Working out what a nucleotidyl transferase domain asks of a minibinder

The target was a polymerase nucleotidyl transferase domain-containing protein from unclassified Betaproteobacteria, and the binder was a minibinder of 64 residues. The site posed a mixed chemical problem. One target helix offered a greasy face built from Leu53, Val54, Leu56 and Val57, then turned polar and charged at Lys60, Gln61 and Glu64. Beside it lay a strand with Asp72, Ala73 and Phe74, and loops that brought in Phe27, Asp40, Leu79 and the positively charged Arg80. A binder therefore had to bury oily side chains while answering charges close by. Both the structures and the binding outcomes described here were computed, not measured, and any of them could be mistaken.

Target sequence: MRAQVLAQKPLLRAVAARHGVRSLALFGSAARGEARAASDLDFLVELEEGRSLVDLVGVKQDLEALFGRPVDAFTRASLRPEVRAAARADLVRII

Starting binder sequence: SNLPPDEQDAEDRRTIARYDARFAVLIDAAGDAGDRELAKALLNMFTAILNPREAPRRRRHGLQ

Predicted structure:
Amino acid sequence: MRAQVLAQKPLLRAVAARHGVRSLALFGSAARGEARAASDLDFLVELEEGRSLVDLVGVKQDLEALFGRPVDAFTRASLRPEVRAAARADLVRII
Amino acid sequence: SNLPPDEQDAEDRRTIARYDARFAVLIDAAGDAGDRELAKALLNMFTAILNPREAPRRRRHGLQ
Repeated sequence: MRAQVLAQKPLLRAVAARHGVRSLALFGSAARGEARAASDLDFLVELEEGRSLVDLVGVKQDLEALFGRPVDAFTRASLRPEVRAAARADLVRII
Repeated sequence: SNLPPDEQDAEDRRTIARYDARFAVLIDAAGDAGDRELAKALLNMFTAILNPREAPRRRRHGLQ
């Protein structure tokens, strides 16, 4: 879960470099250590200027391949402010 | 296709850019509404548009 994600930090940096990711954080149940084996992994992704949803899809797909589980990728704009505040309490920053 | 490869690539990029912009607006609106599941579904739909032969696995969740 959380430890498994953090153990892959070199590969996560490679994913970030490939798609122009400025920051990457895990949140939700996996970040709290409460994720079940089949649970989606939730990532908050900040893309560099000039990147788009194509890049966000690339991140999602690469993370799914890396972890062998469904991944949900969100930007700050795709989360309502109160959801962002709750996610901030859980965040495990990776990049 | 009779289009040269570089012209076909450029047209594909323009088409993808139009869908990217439209889905980005829809995803942001879903986020403003607090509908995280809709935002996720919209990103999955865009993913399927990019890679039709490798669309997300729908049968695992009982969806068709």

In the starting model, two binder helices met the target. On helix 1, Asp20 hydrogen-bonded around the start of the target's helix, while Ala24 and Ile27 rested on target Leu53. On helix 2, Leu43, Phe46 and Leu50 covered the greasy face, and Arg36 and Lys40 reached acidic target residues. Each mutant below was built on the current lead, meaning the best design up to that point.

The first mutant carried p.Lys40Val, in helix 2. In the starting design, Lys40 formed salt bridges with target Asp40 and Asp72 and lay against Asp72 and Phe74. After p.Lys40Val, the binder was predicted to hold the target far more loosely than the current lead did, so the starting design stayed in place. The model gave no reliable placement for Val40, so its contacts cannot be described. A likely reason for the loss is that valine has no charge with which to answer the two aspartates.

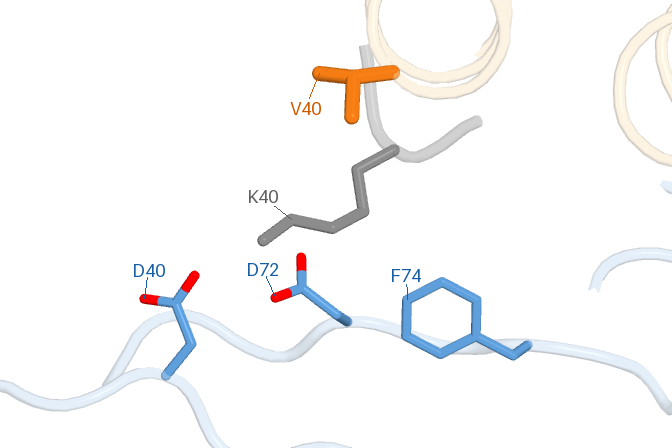
Close-up of p.Lys40Val laid onto the earlier design's pose, with the old side chain in gray, the new one in orange and target residues Asp40, Asp72 and Phe74 in blue. Only one of the repeated predictions is pictured each time, with dashes for its possible hydrogen bonds; only those that persist from model to model count as bonds in the text.

The next mutant combined two helix 2 swaps, p.Arg36Met and p.Thr47Glu. Arg36 had paired with target Asp42 and packed against Phe74 and Leu79; Thr47 had touched only Val57. With both swaps, the binder's predicted hold on the target tightened greatly, and this mutant became the current lead. In the model, Met36 nestled among target Phe27, Phe74, Leu79 and Val83. Glu47 kept Val57, added a salt bridge with Lys60 and a hydrogen bond to Gln61, but also sat near the like-charged Glu64. Lys40 lost its link to target Asp40. An oily side chain among oily neighbors and an acid beside a lysine both make sense, but the pair was tested together, so neither swap can claim the gain.

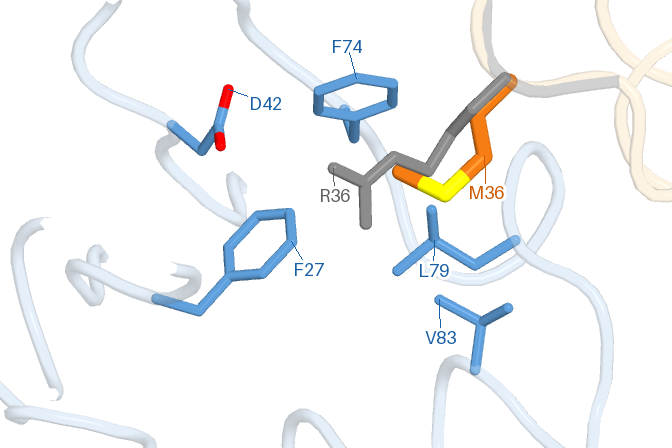
Close-up of p.Arg36Met with target residues Phe27, Asp42, Phe74, Leu79 and Val83.

Helix 2 was changed again with p.Phe46Met and p.Glu47Asn. Phe46 had packed on target Leu53, Val54 and Val57, and Glu47 held the contacts just described with Val57, Lys60 and Gln61. For the target, the p.Phe46Met and p.Glu47Asn pair was predicted to be strongly unfavorable, and the current lead was kept. Neither new side chain could be placed with confidence. The pair gave up an aromatic ring on the greasy face and a negative charge near Lys60; either loss, or both, may have mattered.

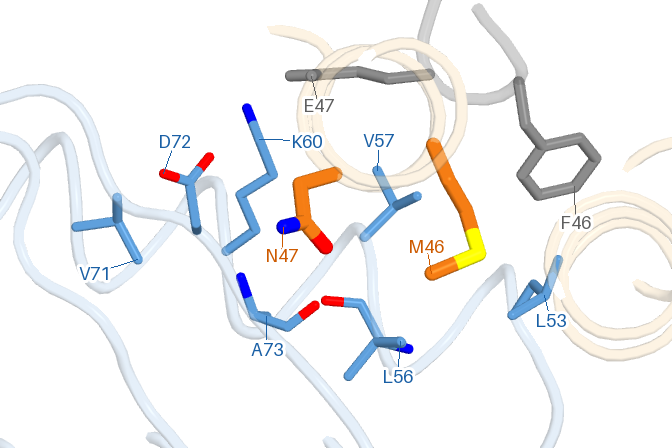
Close-up of p.Phe46Met and p.Glu47Asn laid onto the earlier design's pose, with target residues Leu53, Leu56, Val57, Lys60, Val71, Asp72 and Ala73.

A single swap in helix 1 followed, p.Phe23Tyr. Phe23 sat at the margin of the interface, only grazing target Leu53. The p.Phe23Tyr mutant was modelled, and the predicted verdict was inconsequential, so the current lead did not change. Tyr23 grazed Leu53 just as lightly. With so little contact before or after, one added hydroxyl probably had little to act on.

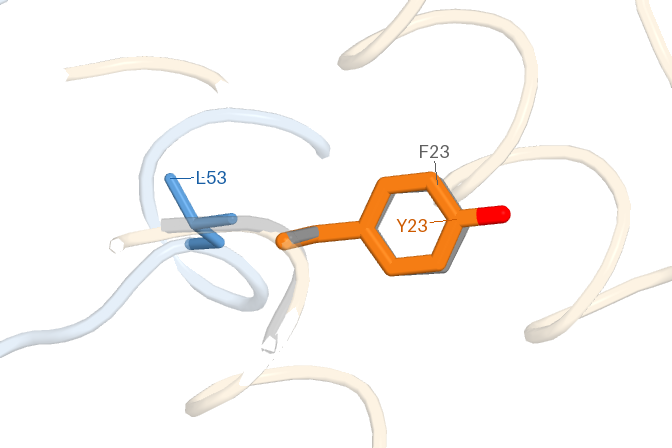
Close-up of p.Phe23Tyr with target residue Leu53.

Further along helix 1, p.Gly31Pro replaced a glycine that lay lightly beside target Ser78, Leu79 and Arg80. With p.Gly31Pro, the binder was predicted to rank far below the current lead, which remained in place. The contacts do not explain this, since the backbone of Pro31 was even modelled in a hydrogen bond to Arg80. The likelier cause is inside the binder: proline tends to disrupt a helix, because its ring restricts the backbone and leaves no backbone N-H to bond.

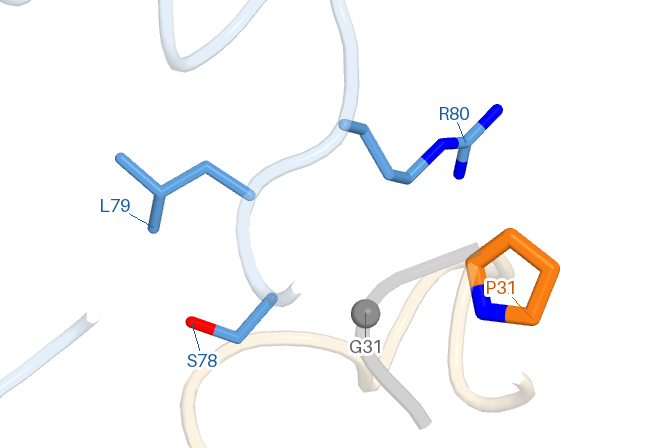
Close-up of p.Gly31Pro with target residues Ser78, Leu79 and Arg80.

Attention returned to helix 2 with p.Met36Leu. Met36 packed against target Phe27, Phe74, Leu79 and Val83. After p.Met36Leu, the binder was expected to hold the target about as tightly as the current lead did, and the lead kept its methionine. Leu36 still met Phe74, Leu79 and Val83 but let go of Phe27. The two side chains are similarly oily, which probably accounts for the tie.

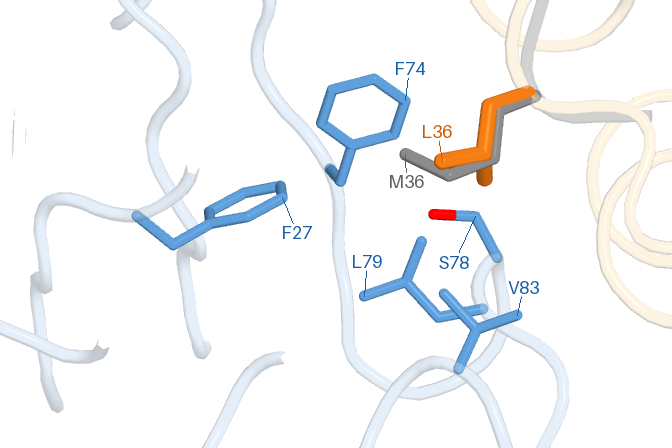
Close-up of p.Met36Leu with target residues Phe27, Phe74, Ser78, Leu79 and Val83.

The following mutant joined p.Ile27Glu in helix 1 to p.Glu47Gln in helix 2. Ile27 had packed on target Leu53, while Glu47 had its salt bridge with Lys60 and its contacts with Val57 and Gln61. With these two swaps, the predicted hold on the target loosened greatly, and the current lead stood. Glu27 turned to Thr75, Ala77 and Ser78, with a hydrogen bond to Thr75. Gln47 kept Val57 and Gln61 but had only a hydrogen bond to Lys60. Elsewhere Asp20 lost its bonds to Ser52 and the backbone of Val54, and Ala24 came away from Leu53, although Phe23 and Ala39 gained some packing. Swapping an oily residue for a charged one at position 27 is a plausible cause, but the weakened charge pairing at 47 cannot be ruled out.

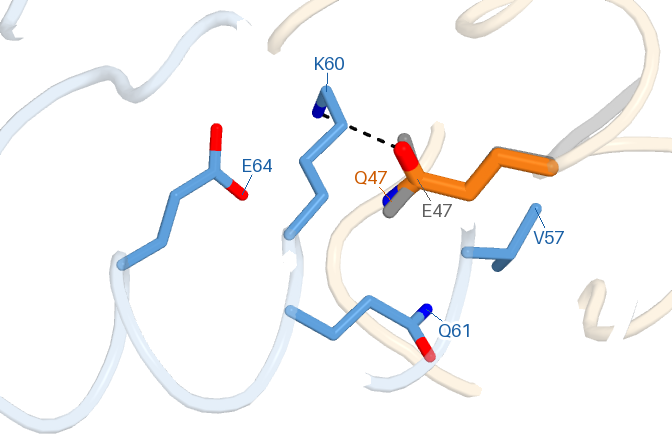
Close-up of p.Glu47Gln, from the mutant that also carried p.Ile27Glu, with target residues Val57, Lys60, Gln61 and Glu64.

Next, p.Met36Leu came back alongside p.Arg57Ser, both in helix 2. Met36 had its four oily neighbors, and Arg57 only skimmed target Gln61. For the target, the p.Met36Leu and p.Arg57Ser pair was predicted to have no real effect, and the current lead was unchanged. Leu36 now packed on Phe74 and Leu79 alone, and Ser57 had no lasting contact. Leucine again seemed an adequate oily stand-in, and Arg57 had little contact to lose.

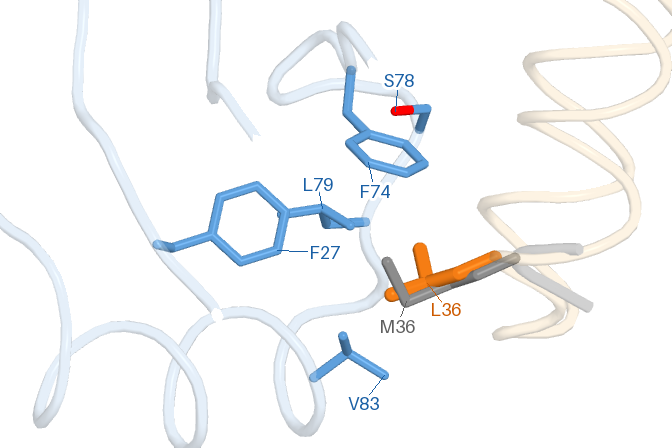
Close-up of p.Met36Leu, from the mutant that also carried p.Arg57Ser, with target residues Phe27, Phe74, Ser78, Leu79 and Val83.

Another pair was p.Ala24Lys in helix 1 with p.Pro52Glu in helix 2. Ala24 rested on target Leu53; Pro52 had no steady contact with the target. The p.Ala24Lys and p.Pro52Glu mutant was modelled, and the predicted verdict was beneficial, so it became the current lead. Yet Lys24 still packed on Leu53, and Glu52 still touched nothing steadily. The contacts do not explain the gain, nor do they show which swap produced it.

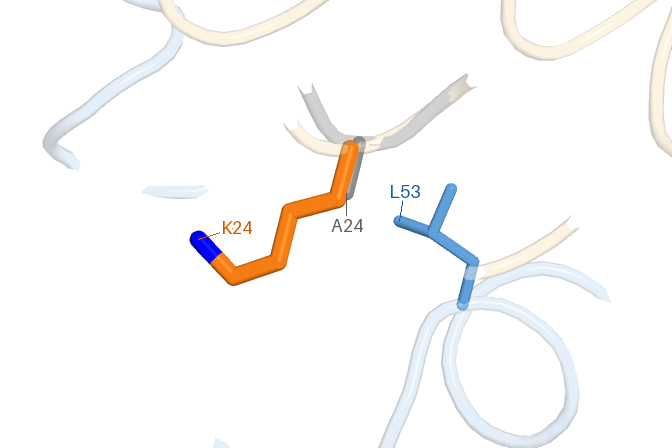
Close-up of p.Ala24Lys, from the mutant that also carried p.Pro52Glu, with target residue Leu53.

On this new background, p.Phe23Tyr was paired with p.Met45Glu in helix 2. Phe23 still grazed target Leu53, and Met45 had no steady target contact. With both swaps, the binder was predicted to rank alongside the current lead, which was retained. Tyr23 brushed Leu53 as before, and Glu45 met nothing on the target. Both positions lay largely outside the interface, which fits the flat result.

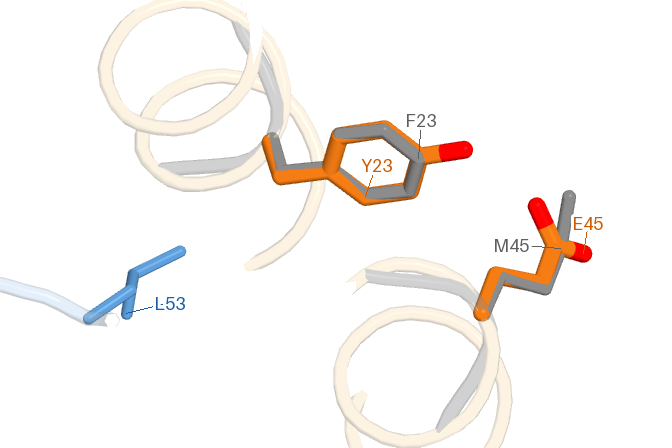
Close-up of p.Phe23Tyr and p.Met45Glu with target residue Leu53.

The swap p.Leu43Gln then tested the middle of helix 2, where Leu43 packed on target Leu56 and Val57. After p.Leu43Gln, the binder was predicted to hold on far more loosely than the current lead did, so leucine stayed. Gln43 kept Leu56 and its side chain hydrogen-bonded to the backbone of Ala73, but contact with Val57 was gone, and Met36 drew away from Phe27. A polar side chain was probably a poor match for this oily patch, and the new hydrogen bond did not make up for it.

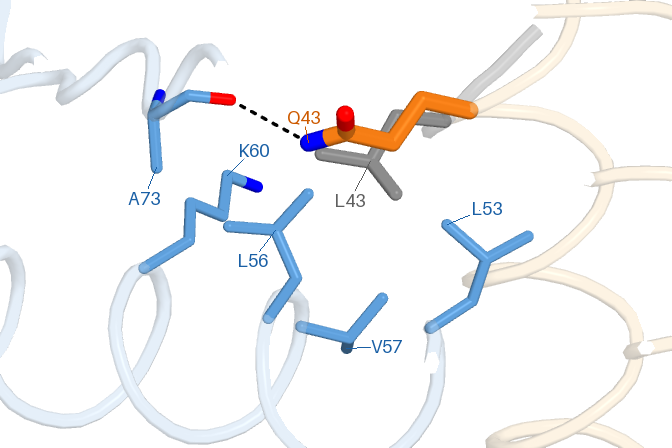
Close-up of p.Leu43Gln with target residues Leu53, Leu56, Val57, Lys60 and Ala73.

Then p.Phe23Tyr was made by itself on the current lead, where Phe23 again skimmed target Leu53. With p.Phe23Tyr, the predicted hold on the target was unchanged, and so was the lead. Tyr23 made the same slight contact, which suggests that this edge position tolerates either aromatic ring.

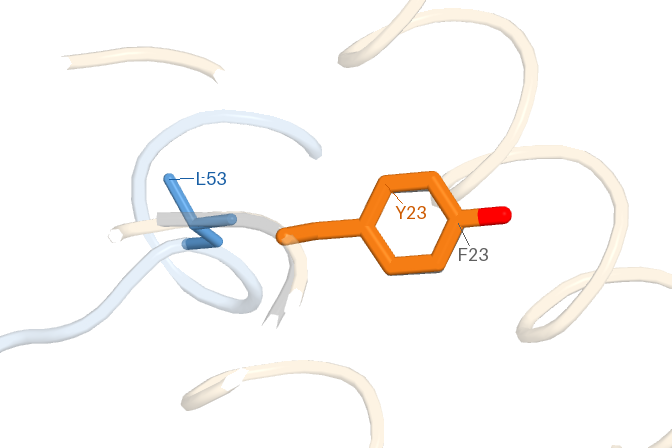
Close-up of p.Phe23Tyr, made on the later lead, with target residue Leu53.

The swap p.Arg53Phe lay in helix 2, where Arg53 had no steady contact with the target. For the target, p.Arg53Phe was predicted to be favorable, and the mutant became the current lead. Phe53 had no steady contact either, so the interface offers no explanation. This was a single swap, so the predicted gain belongs to it, even though its cause is unknown.

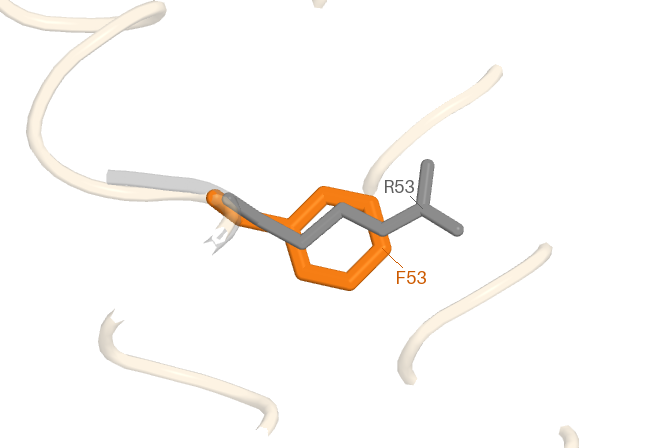
Close-up of p.Arg53Phe, with no target residue close enough to be drawn.

Two neighbors in helix 1 changed together in p.Gly31Arg and p.Asp32Glu. Gly31 sat lightly beside target Ala77, Ser78 and Arg80, while Asp32 packed on Arg80 and formed a salt bridge with it. The p.Gly31Arg and p.Asp32Glu mutant was modelled, and the predicted verdict was detrimental, leaving the current lead in place. Arg31 packed on Ala77 and Ser78, and its side chain hydrogen-bonded to the backbone of Ala77. Glu32, however, had no steady contact, Lys24 left Leu53, and Met36 left Phe27. Losing the salt bridge with Arg80 may explain the drop, though the bulky Arg31 could share the blame.

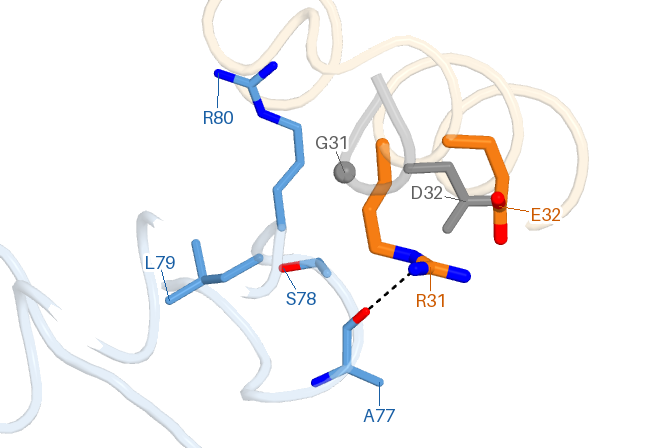
Close-up of p.Gly31Arg and p.Asp32Glu with target residues Ala77, Ser78, Leu79 and Arg80.

Position 40 was revisited with p.Lys40Tyr. In the current lead, Lys40 formed a salt bridge with target Asp72 and packed on Asp72 and Phe74. With p.Lys40Tyr, the binder was predicted to rank below the current lead, which kept its lysine. Tyr40 actually touched more of the target: it packed on Lys60, Val71, Asp72 and Phe74, and hydrogen-bonded to Asp72 and to the backbone of Val71. Gly31 also gained a backbone hydrogen bond with Arg80, but Glu47 no longer packed on Lys60, and Asn51 lost its bond to Gln61. The missing positive charge opposite Asp72 is the likeliest reason.

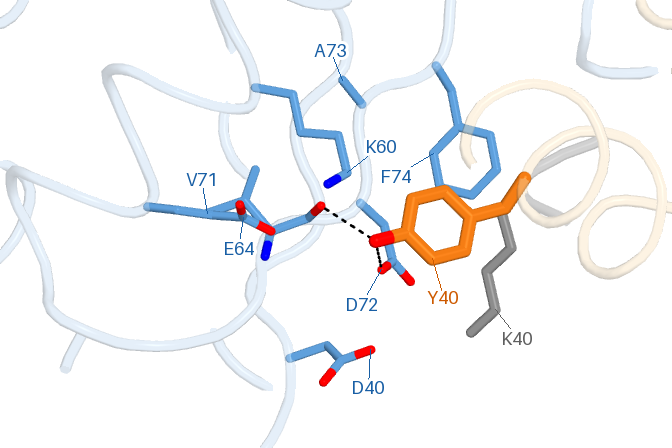
Close-up of p.Lys40Tyr with target residues Asp40, Lys60, Glu64, Val71, Asp72, Ala73 and Phe74.

A helix 1 pair came next, p.Asp20Asn and p.Ala33Val. Asp20 hydrogen-bonded to target Ser52 and to the backbone of Leu53 and Val54, and also packed on Leu53; Ala33 just brushed Arg80. After these swaps, the binder was predicted to hold the target about as tightly as the current lead did, so nothing was carried forward. Asn20 reproduced every contact of Asp20, and Val33 had no steady one. Hydrogen bonding probably matters more than charge at position 20.

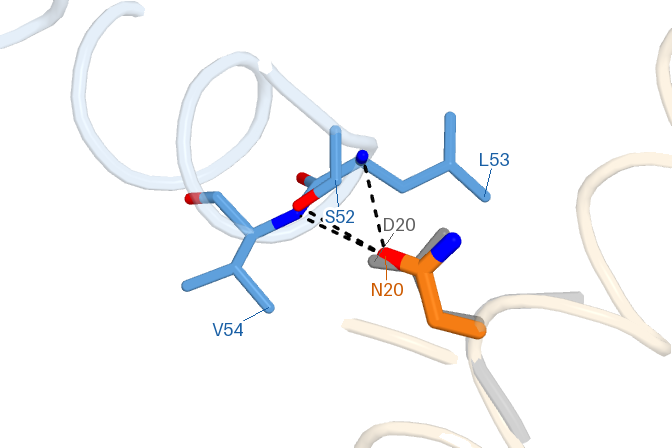
Close-up of p.Asp20Asn, from the mutant that also carried p.Ala33Val, with target residues Ser52, Leu53 and Val54.

In helix 2, p.Asn51Arg replaced an asparagine that hydrogen-bonded to target Gln61. With p.Asn51Arg, the predicted hold on the target was unchanged, and the current lead stayed. Arg51 merely skimmed Gln61, and Glu47 lost its packing on Lys60. The bond to Gln61 was probably worth little here.

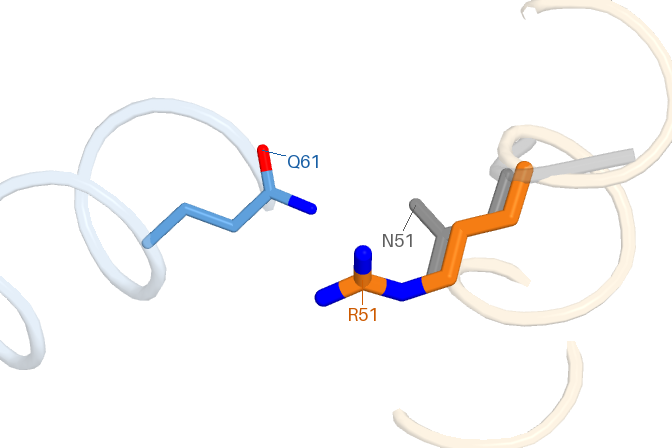
Close-up of p.Asn51Arg with target residue Gln61.

The p.Arg53Phe mutant was therefore the overall best. It also carried p.Arg36Met, p.Thr47Glu, p.Ala24Lys and p.Pro52Glu, and it was predicted to bind far better than the starting design.

Final binder sequence: SNLPPDEQDAEDRRTIARYDARFKVLIDAAGDAGDMELAKALLNMFEAILNEFEAPRRRRHGLQ

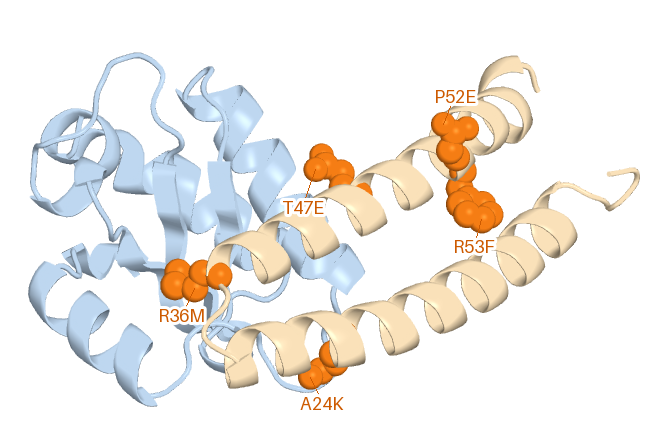
The whole final complex, with the target in pale blue, the binder in pale orange and the side chains that differ from the start shown as orange spheres.

What does this target want from a binder? The predictions favor an oily stripe on helix 2 against the greasy target helix. Leu43 was the clearest case, as glutamine there was costly. Phe46 and Leu50 lie on the same surface, but Phe46 was changed only alongside Glu47, and Leu50 was never changed. Position 36 suits an oily side chain facing Phe74 and Leu79, with methionine and leucine about equal.

Charge has to be matched as well. Position 40 favors lysine opposite Asp72: valine was far worse, and tyrosine was worse despite its wider contacts. An acid at 47 suits Lys60, and one at 32 suits Arg80, but both lessons rest on paired swaps. Position 20 needs a hydrogen-bonding side chain, and asparagine served as well as aspartate.

On helix 1, the predictions favor keeping Gly31 and avoiding proline there, and they advise caution about replacing the oily Ile27 with an acid. Positions 23 and 51 look forgiving of the swaps tried. Finally, the gains from p.Arg53Phe and from the p.Ala24Lys and p.Pro52Glu pair are a reminder that visible contacts do not account for everything.